The starting design is a 94-residue minibinder that sits against the cell division protein SepF, touching it with helices, a strand and loops.

Target sequence: MKKFLEKLRRRKVEEEEFVVLPFEEEPQEKINIRIENFGGLSDVDRIVKLVRQGNIVFLRTKTLQKRDIGHLQAGITKLKKVCDQYGWDIAGTEEGYVLIVPRFAEIVRE

Starting binder: NPNEFILEEAYNENLEEIEEQAEEVVEELMEEIGEELDEEEIEEVAEIAASRVLNKLANIGVEQGKKIVIPTSFLKQIEELIDLAMSLIRKYMQ

Modelled complex:
């Protein structure tokens, strides 16, 4: 992966300019939503760190599912255990995403 | 529920703003990167762009003091946003 991509992924969400919002001239309080590709057990600690920092994480799992569904299941099982410990919500979807949210957000299962 | 900010509803109610923000975010990212991307890199940058656009949307709810609510059906809109960002990246590189 090129060095610039690594920098983009590490940057905190900074104040981004509004295009035209006449009622919002001040900096907004920010949360981070991260879309991440899940590579398995080796990624678990990184994902946990992101959620501890207040990130809402959308894990893309399709590549790992095709490559090694057993590894995916092991990774998800470990993530579920950590989520139970921290009080985070976690849900898988038909689209091959796993959604993990910190306590201030809620997942609605449909 | 007036105390909830449902991301799917907010996204669908603001599609024009979402598209405008995607264009701006992609332009900023591509200017910062300053080089051509292969297909795998295009998808990775598109995911970063989508995340930044969704952050702007979700922070509207945070400023209103509302709980952020994410229906599992919202993932369809995330895929659409990533696809839009990928198309914008390819257009930029032409």
């Amino acid at each position: 992966m090129k060095k610039f991509l690594e920098k983009l992924r590490r940057r905190k969400v900074e104040e981004e300019e509004f295009v035209v919002l006449p009622f919002e001239e001040e900096p907004q309080e920010k949360i981070n939503i991260r879309i991440e590709n899940f590579g398995g057990l080796s990624d678990v600690d990184r994902i946990v760190k992101l959620v501890r920092q207040g990130n809402i994480v959308f894990l893309r799992t399709k590549t790992l599912q095709k490559r090694d569904i057993g590894h995916l299941q092991a990774g998800i099982t470990k993530l579920k255990k950590v989520c139970d410990q921290y009080g985070w919500d976690i849900a898988g979807t038909e689209e091959g995403y796993v959604l993990i949210v910190p306590r201030f957000a809620e997942i609605v299962r449909e | 529920n007036p105390n909830e900010f449902i991301l799917e509803e907010a996204y669908n109610e603001n599609l024009e703003e979402i598209e405008e923000q995607a264009e701006e975010v992609v332009e900023e990212l591509m200017e910062e990167i300053g080089e051509e991307l292969d297909e795998e890199e295009i998808e990775e940058v598109a995911e970063i762009a989508a995340s930044r656009v969704l952050n702007k949307l979700a922070n509207i709810g945070v400023e209103q003091g509302k709980k952020i609510v994410i229906p599992t059906s919202f993932l369809k809109q995330i895929e659409e946003l990533i696809d839009l960002a990928m198309s914008l990246i390819r257009k930029y590189m032409q």

The binder's third helix runs along target residues I31 to I35, hydrogen bonding to their backbone. Its second strand pairs with target E106 and V108, while the following loop and fourth helix cover target F58, T93 and Y97. The second and third helices also meet the target's N-terminal region.

All structures and binding effects here are computed, and none has been tested experimentally. Each round mutates the reference, meaning the best design so far.

Is the binder with T72K predicted to be weaker or stronger?

Result: Much weaker, by prediction. In the loop after the binder's second strand, threonine touches target T93 and R109 and hydrogen bonds to the E110 backbone. Lysine reaches the backbone of target G92 but gives up R109 and E110, apparently a poor trade. The starting design remains the reference.

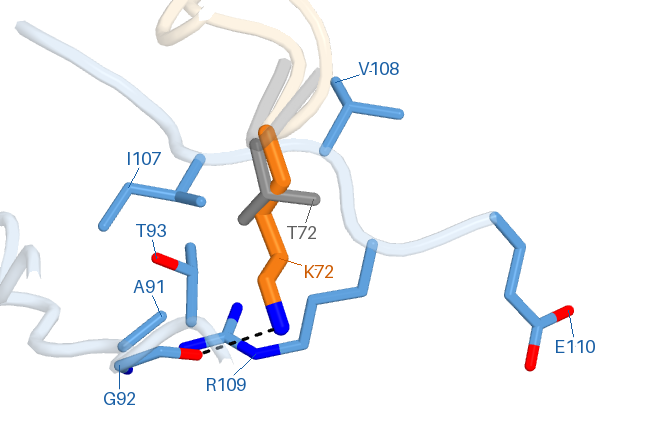
T72K near target G92, T93, R109 and E110, with the old side chain gray, the new one orange and target residues blue. These views use one predicted model apiece and draw its polar contacts as dashes; the text counts only contacts that most of the models share.

Does I48H+I68V make the modeled binder stickier to the target?

Result: No, it is predicted to be less sticky, and the pair is dropped. Histidine keeps the contact with target L8, while valine keeps the strand pairing and touches target I31. Elsewhere, the binder's second helix loses its contacts with target L8 and R11. This round cannot separate the two mutations.

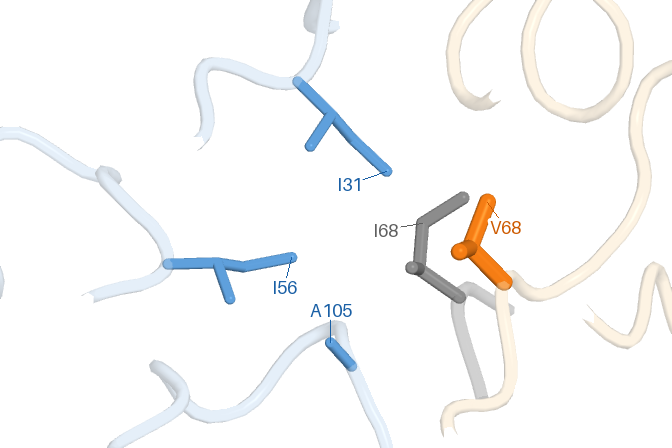
I68V beside target I31, I56 and A105.

What do you predict I68F does to target engagement?

Result: Probably no change in engagement. The larger ring reaches target I31 and A105 with the backbone pairing intact, but binder I70 loses touch with target F58. Gains and losses may cancel, and the reference keeps isoleucine.

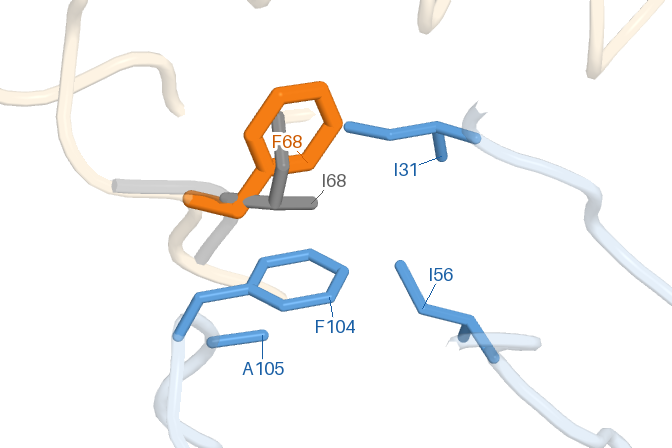
I68F beside target I31, I56, F104 and A105.

Does S51E+L75K leave predicted binding unchanged?

Result: Yes, essentially unchanged in the model. Glutamate retains serine's hydrogen bond to the target I35 backbone and adds a salt bridge to R34, though near the like charge of E36. Lysine trades leucine's contacts with target F58 and T93 for a salt bridge to E95. Neither is carried forward.

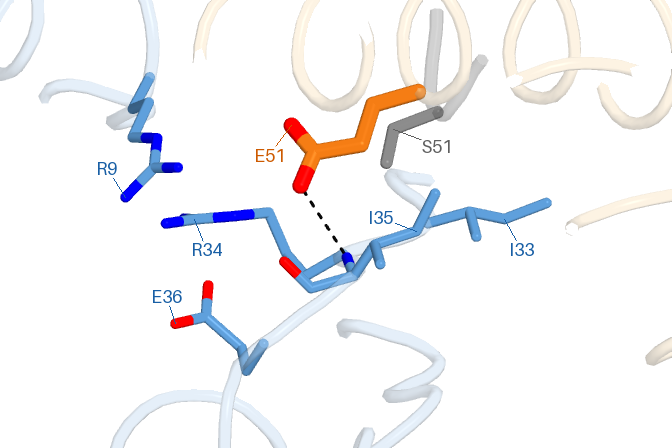
S51E near target R34, I35 and E36.

Could you check whether E79D gives the target a stronger predicted partner than the reference?

Result: Yes, a stronger partner is predicted, and E79D joins the reference. From the binder's fourth helix, both acids form a salt bridge with target R60 and a hydrogen bond with Y97. Binder R52 gains a contact with target K12, but the local contacts do not explain the improvement.

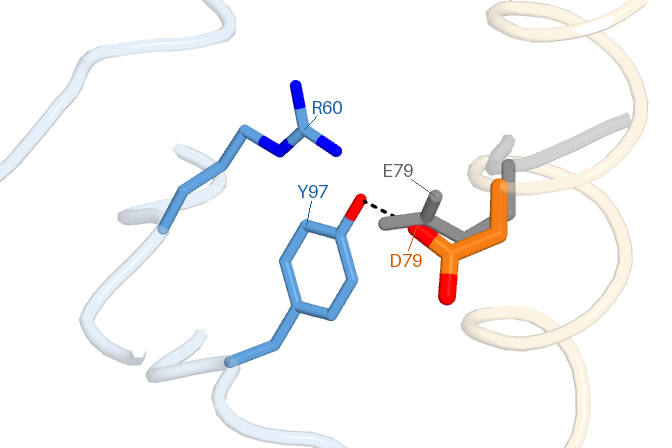
E79D with target R60 and Y97.

How is modeled binding affected by P2E?

Result: It isn't, really, according to the prediction. Neither proline nor glutamate makes steady contact with the target from this spot at the binder's N-terminus, so the reference stands.

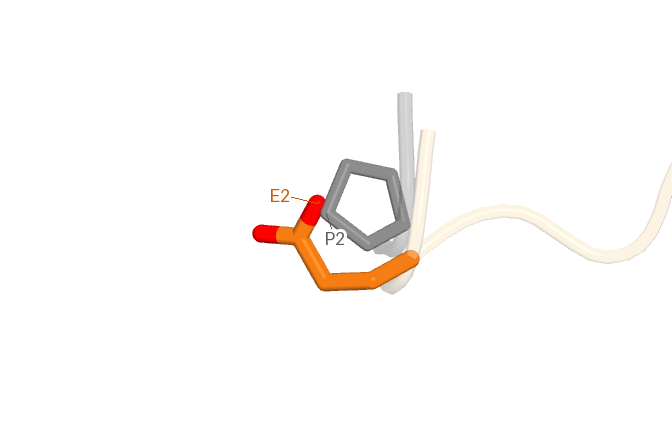
P2E, with no target residue close enough to be drawn.

Weaker or stronger: what do you expect of the binder with S51D?

Result: Weaker in the model, so serine stays. Aspartate preserves the hydrogen bond from the third helix to the target I35 backbone and forms a salt bridge with target K12, which binder R52 stops touching. The contacts offer no clear cause, but they show that an added salt bridge need not improve a design.

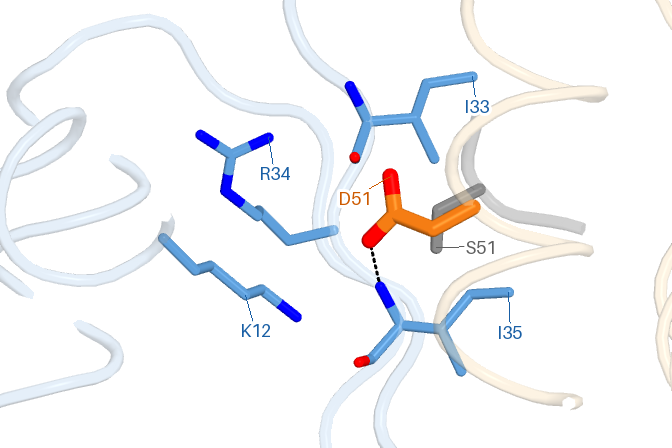
S51D near target K12, R34 and I35.

Is I48E expected to make this binder stickier?

Result: No, it is computed to be about equally sticky and is not kept. Isoleucine in the third helix rests against target L8 and R9, whereas glutamate pairs with K12. The charge attraction may make up for the lost packing.

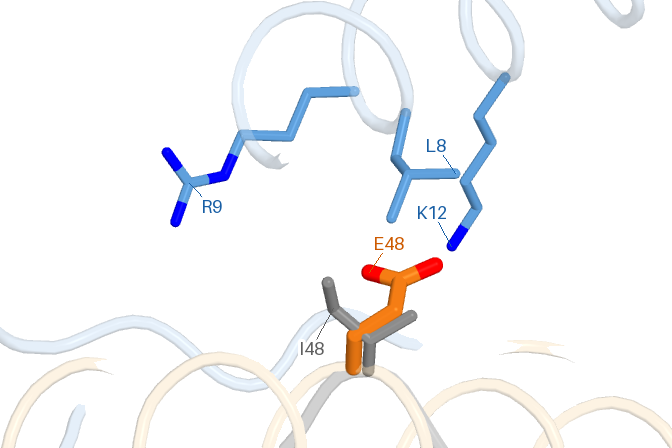
I48E with target L8, R9 and K12.

What consequence do you predict for target engagement with I68Y+V69N?

Result: Probably much weaker engagement, and both are discarded. Tyrosine adds target I31 to the A105 contact that isoleucine makes in the current reference, and asparagine still touches target V108, as valine does. Asparagine is polar and less suited to a strand, which could matter beside that hydrophobic residue, but neither mutation is isolated here.

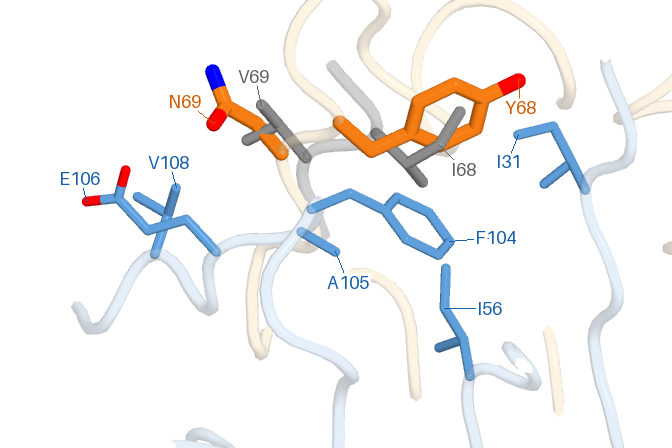
I68Y+V69N near target I31, A105, E106 and V108.

Does A58E+T72S leave computed binding unchanged?

Result: No, predicted binding goes down sharply, and the reference holds. Glutamate in the third helix puts a charge against hydrophobic target I31, where alanine sat. Serine keeps the backbone pairing with target V108 but loses threonine's contacts with T93, R109 and E110. Either change, or both, could be responsible.

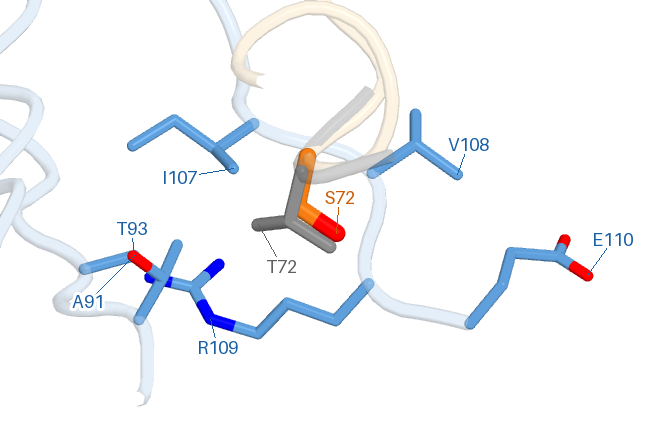
T72S near target T93, V108, R109 and E110.

Would you expect I68Y+K76H to give the target a stronger partner than the reference?

Result: No, a weaker one is predicted, so neither stays. Tyrosine again reaches target I31. Histidine in the fourth helix keeps lysine's contact with target E95 and adds a hydrogen bond, while binder D79 loses its salt bridge to target R60. Both tyrosine designs fare poorly, but each carries a second mutation.

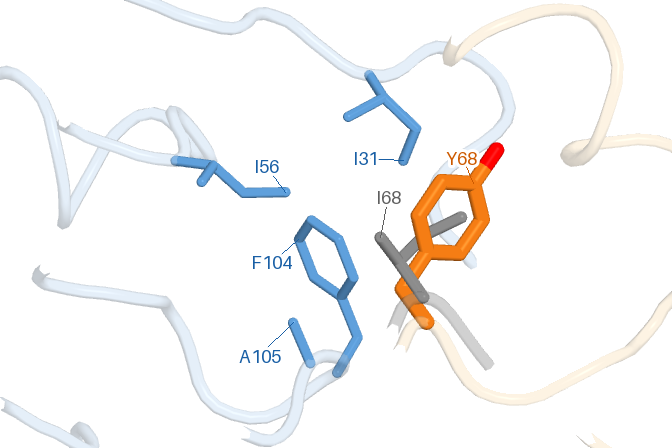
I68Y beside target I31, I56, F104 and A105.

How is predicted binding affected by I68V alone?

Result: Negatively, in the model, and isoleucine remains. Valine preserves the backbone pairing with target E106 but, being one carbon smaller, no longer reaches A105. Since phenylalanine is tolerated, this strand position may need hydrophobic bulk at least as large as isoleucine's.

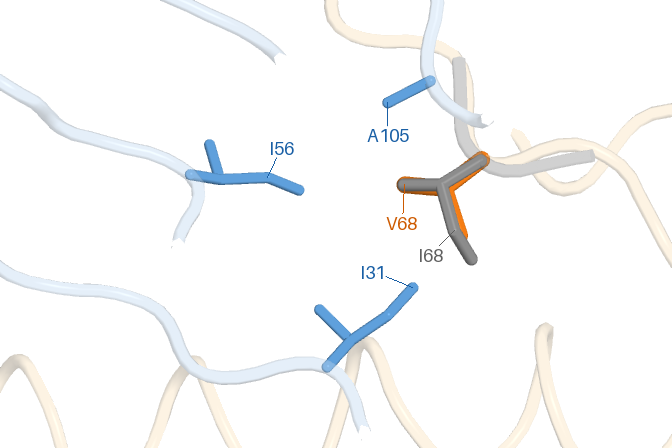
I68V with target I31, I56 and A105.

Is the binder with L75G expected to be weaker or stronger?

Result: Stronger, by prediction, and L75G joins E79D in the reference. Leucine lies against target F58, T93 and Y97, while glycine only grazes the surface. However, binder T72 gains a backbone hydrogen bond with target E94, and binder I78 meets target I35. A small, flexible residue may let this loop and its neighbors settle more closely.

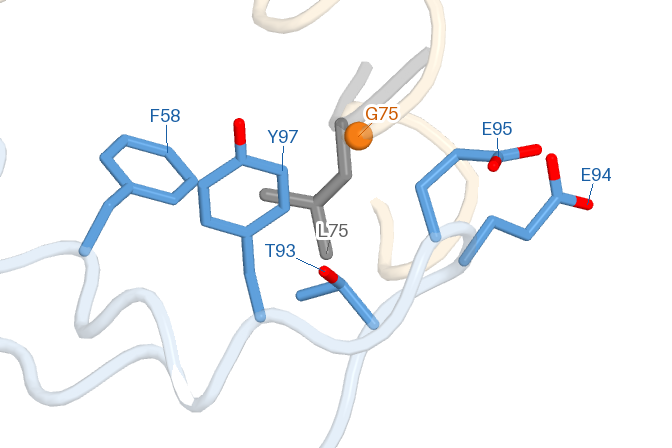
L75G near target F58, T93, E94 and Y97.

Does I82D make the binder stickier in the model?

Result: No, it is predicted to be less sticky and is set aside. Isoleucine in the fourth helix leans on target R60. Aspartate forms a salt bridge there instead, but the bridges from binder E43 to target R60 and from binder D79 to target K62 disappear. The new acid may compete for an arginine that already has partners.

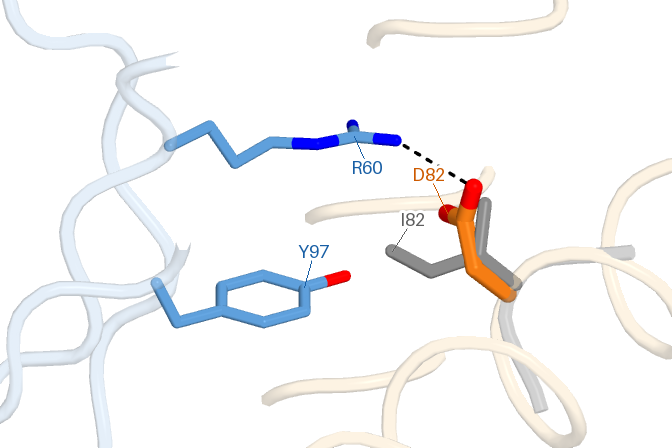
I82D with target R60 and Y97.

Can you predict the consequence of D79G for target engagement?

Result: Probably no change in engagement, so aspartate stays. Glycine gives up a salt bridge to target K62 and a hydrogen bond to Y97, but also removes a negative charge beside target E95. These effects may offset each other.

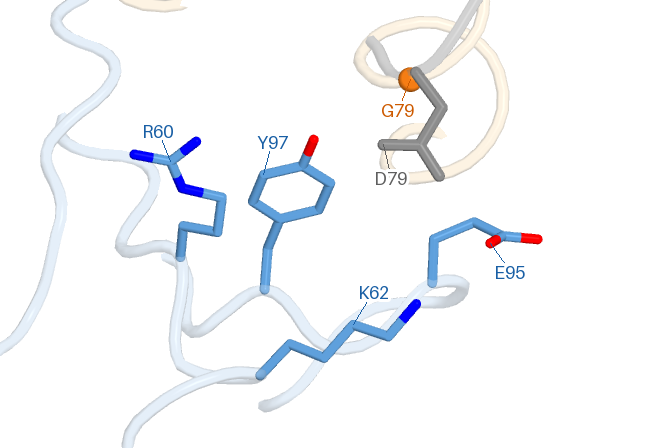
D79G near target R60, K62, E95 and Y97.

Does N59W leave modeled binding unchanged?

Result: Yes, the prediction is about the same, and the reference stands. Asparagine in the third helix hydrogen bonds to the backbone of target I31, while tryptophan rests against that residue. Nonpolar contact seems to substitute for the bond without improving on it.

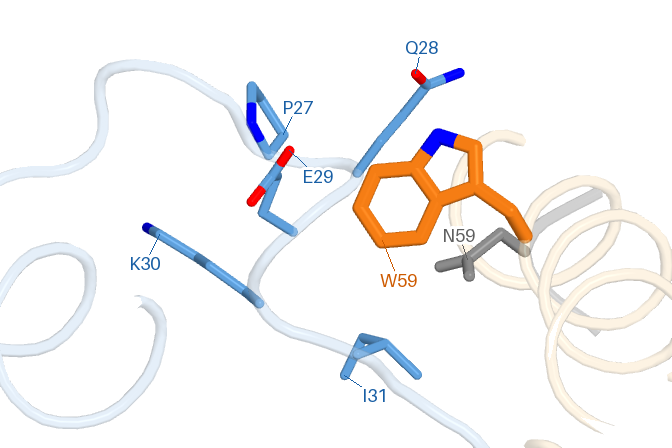
N59W beside target E29, K30 and I31.

Could you check whether E47I+N55T gives the target a stronger predicted partner than the reference?

Result: Yes, a stronger partner is predicted, and both third-helix mutations are kept. Isoleucine gives up glutamate's hydrogen bond to target N37 and salt bridge to R60, instead nestling against I35 while still touching R60. Threonine retains asparagine's contact with target N32 and its hydrogen bond to the I33 backbone. Added hydrophobic contact is a plausible cause, though neither mutation is tested alone.

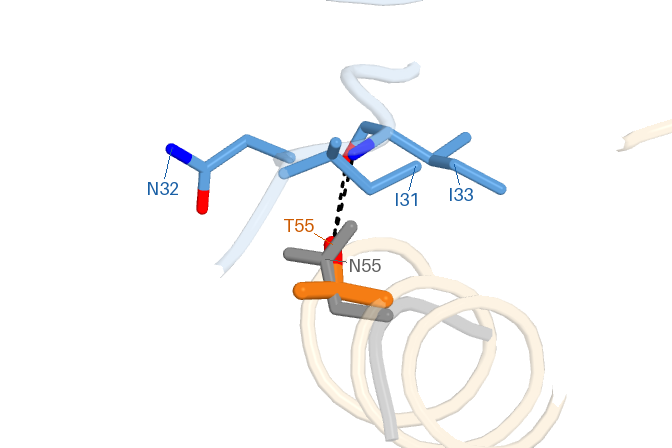
N55T beside target I31, N32 and I33.

The best design overall carries E47I+N55T+L75G+E79D. It is predicted to bind far better than the starting design, and its interface is modeled with confidence.

Final binder: NPNEFILEEAYNENLEEIEEQAEEVVEELMEEIGEELDEEEIEEVAIIAASRVLTKLANIGVEQGKKIVIPTSFGKQIDELIDLAMSLIRKYMQ

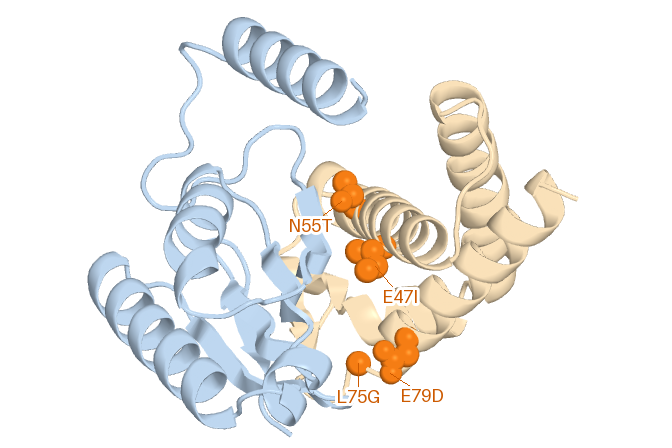
The final complex, with the target pale blue, the binder pale orange and side chains that differ from the start as orange spheres.

The predictions favor a binder that holds the target's exposed backbone with hydrogen bonds and covers the hydrophobic residues alongside. In the binder's second strand, I68, V69 and I70 lie along target A105 to V108, with I70 reaching target I56, F58 and L99. Position 68 accepts isoleucine or phenylalanine, while valine fares worse. In the following loop, the models prefer threonine at 72, where both designs with a replacement fall sharply, and glycine at 75.

Along the third helix, the favored design places small polar side chains, S51 and T55, against the target backbone, and nonpolar I47, L54, A58 and V62 over target I31, I33 and I35. In the fourth helix, isoleucine is preferred to aspartate at 82. Aspartate beats glutamate at 79, although glycine does about as well once G75 is present. Binder positions 2, 48 and 59 each tolerate a very different side chain.

The predictions argue against lysine at binder position 72 and aspartate at 51 or 82, even though each makes a new polar contact. They also suggest caution with I48H, A58E, I68Y, V69N, T72S and K76H, which appear only in unfavorable pairs.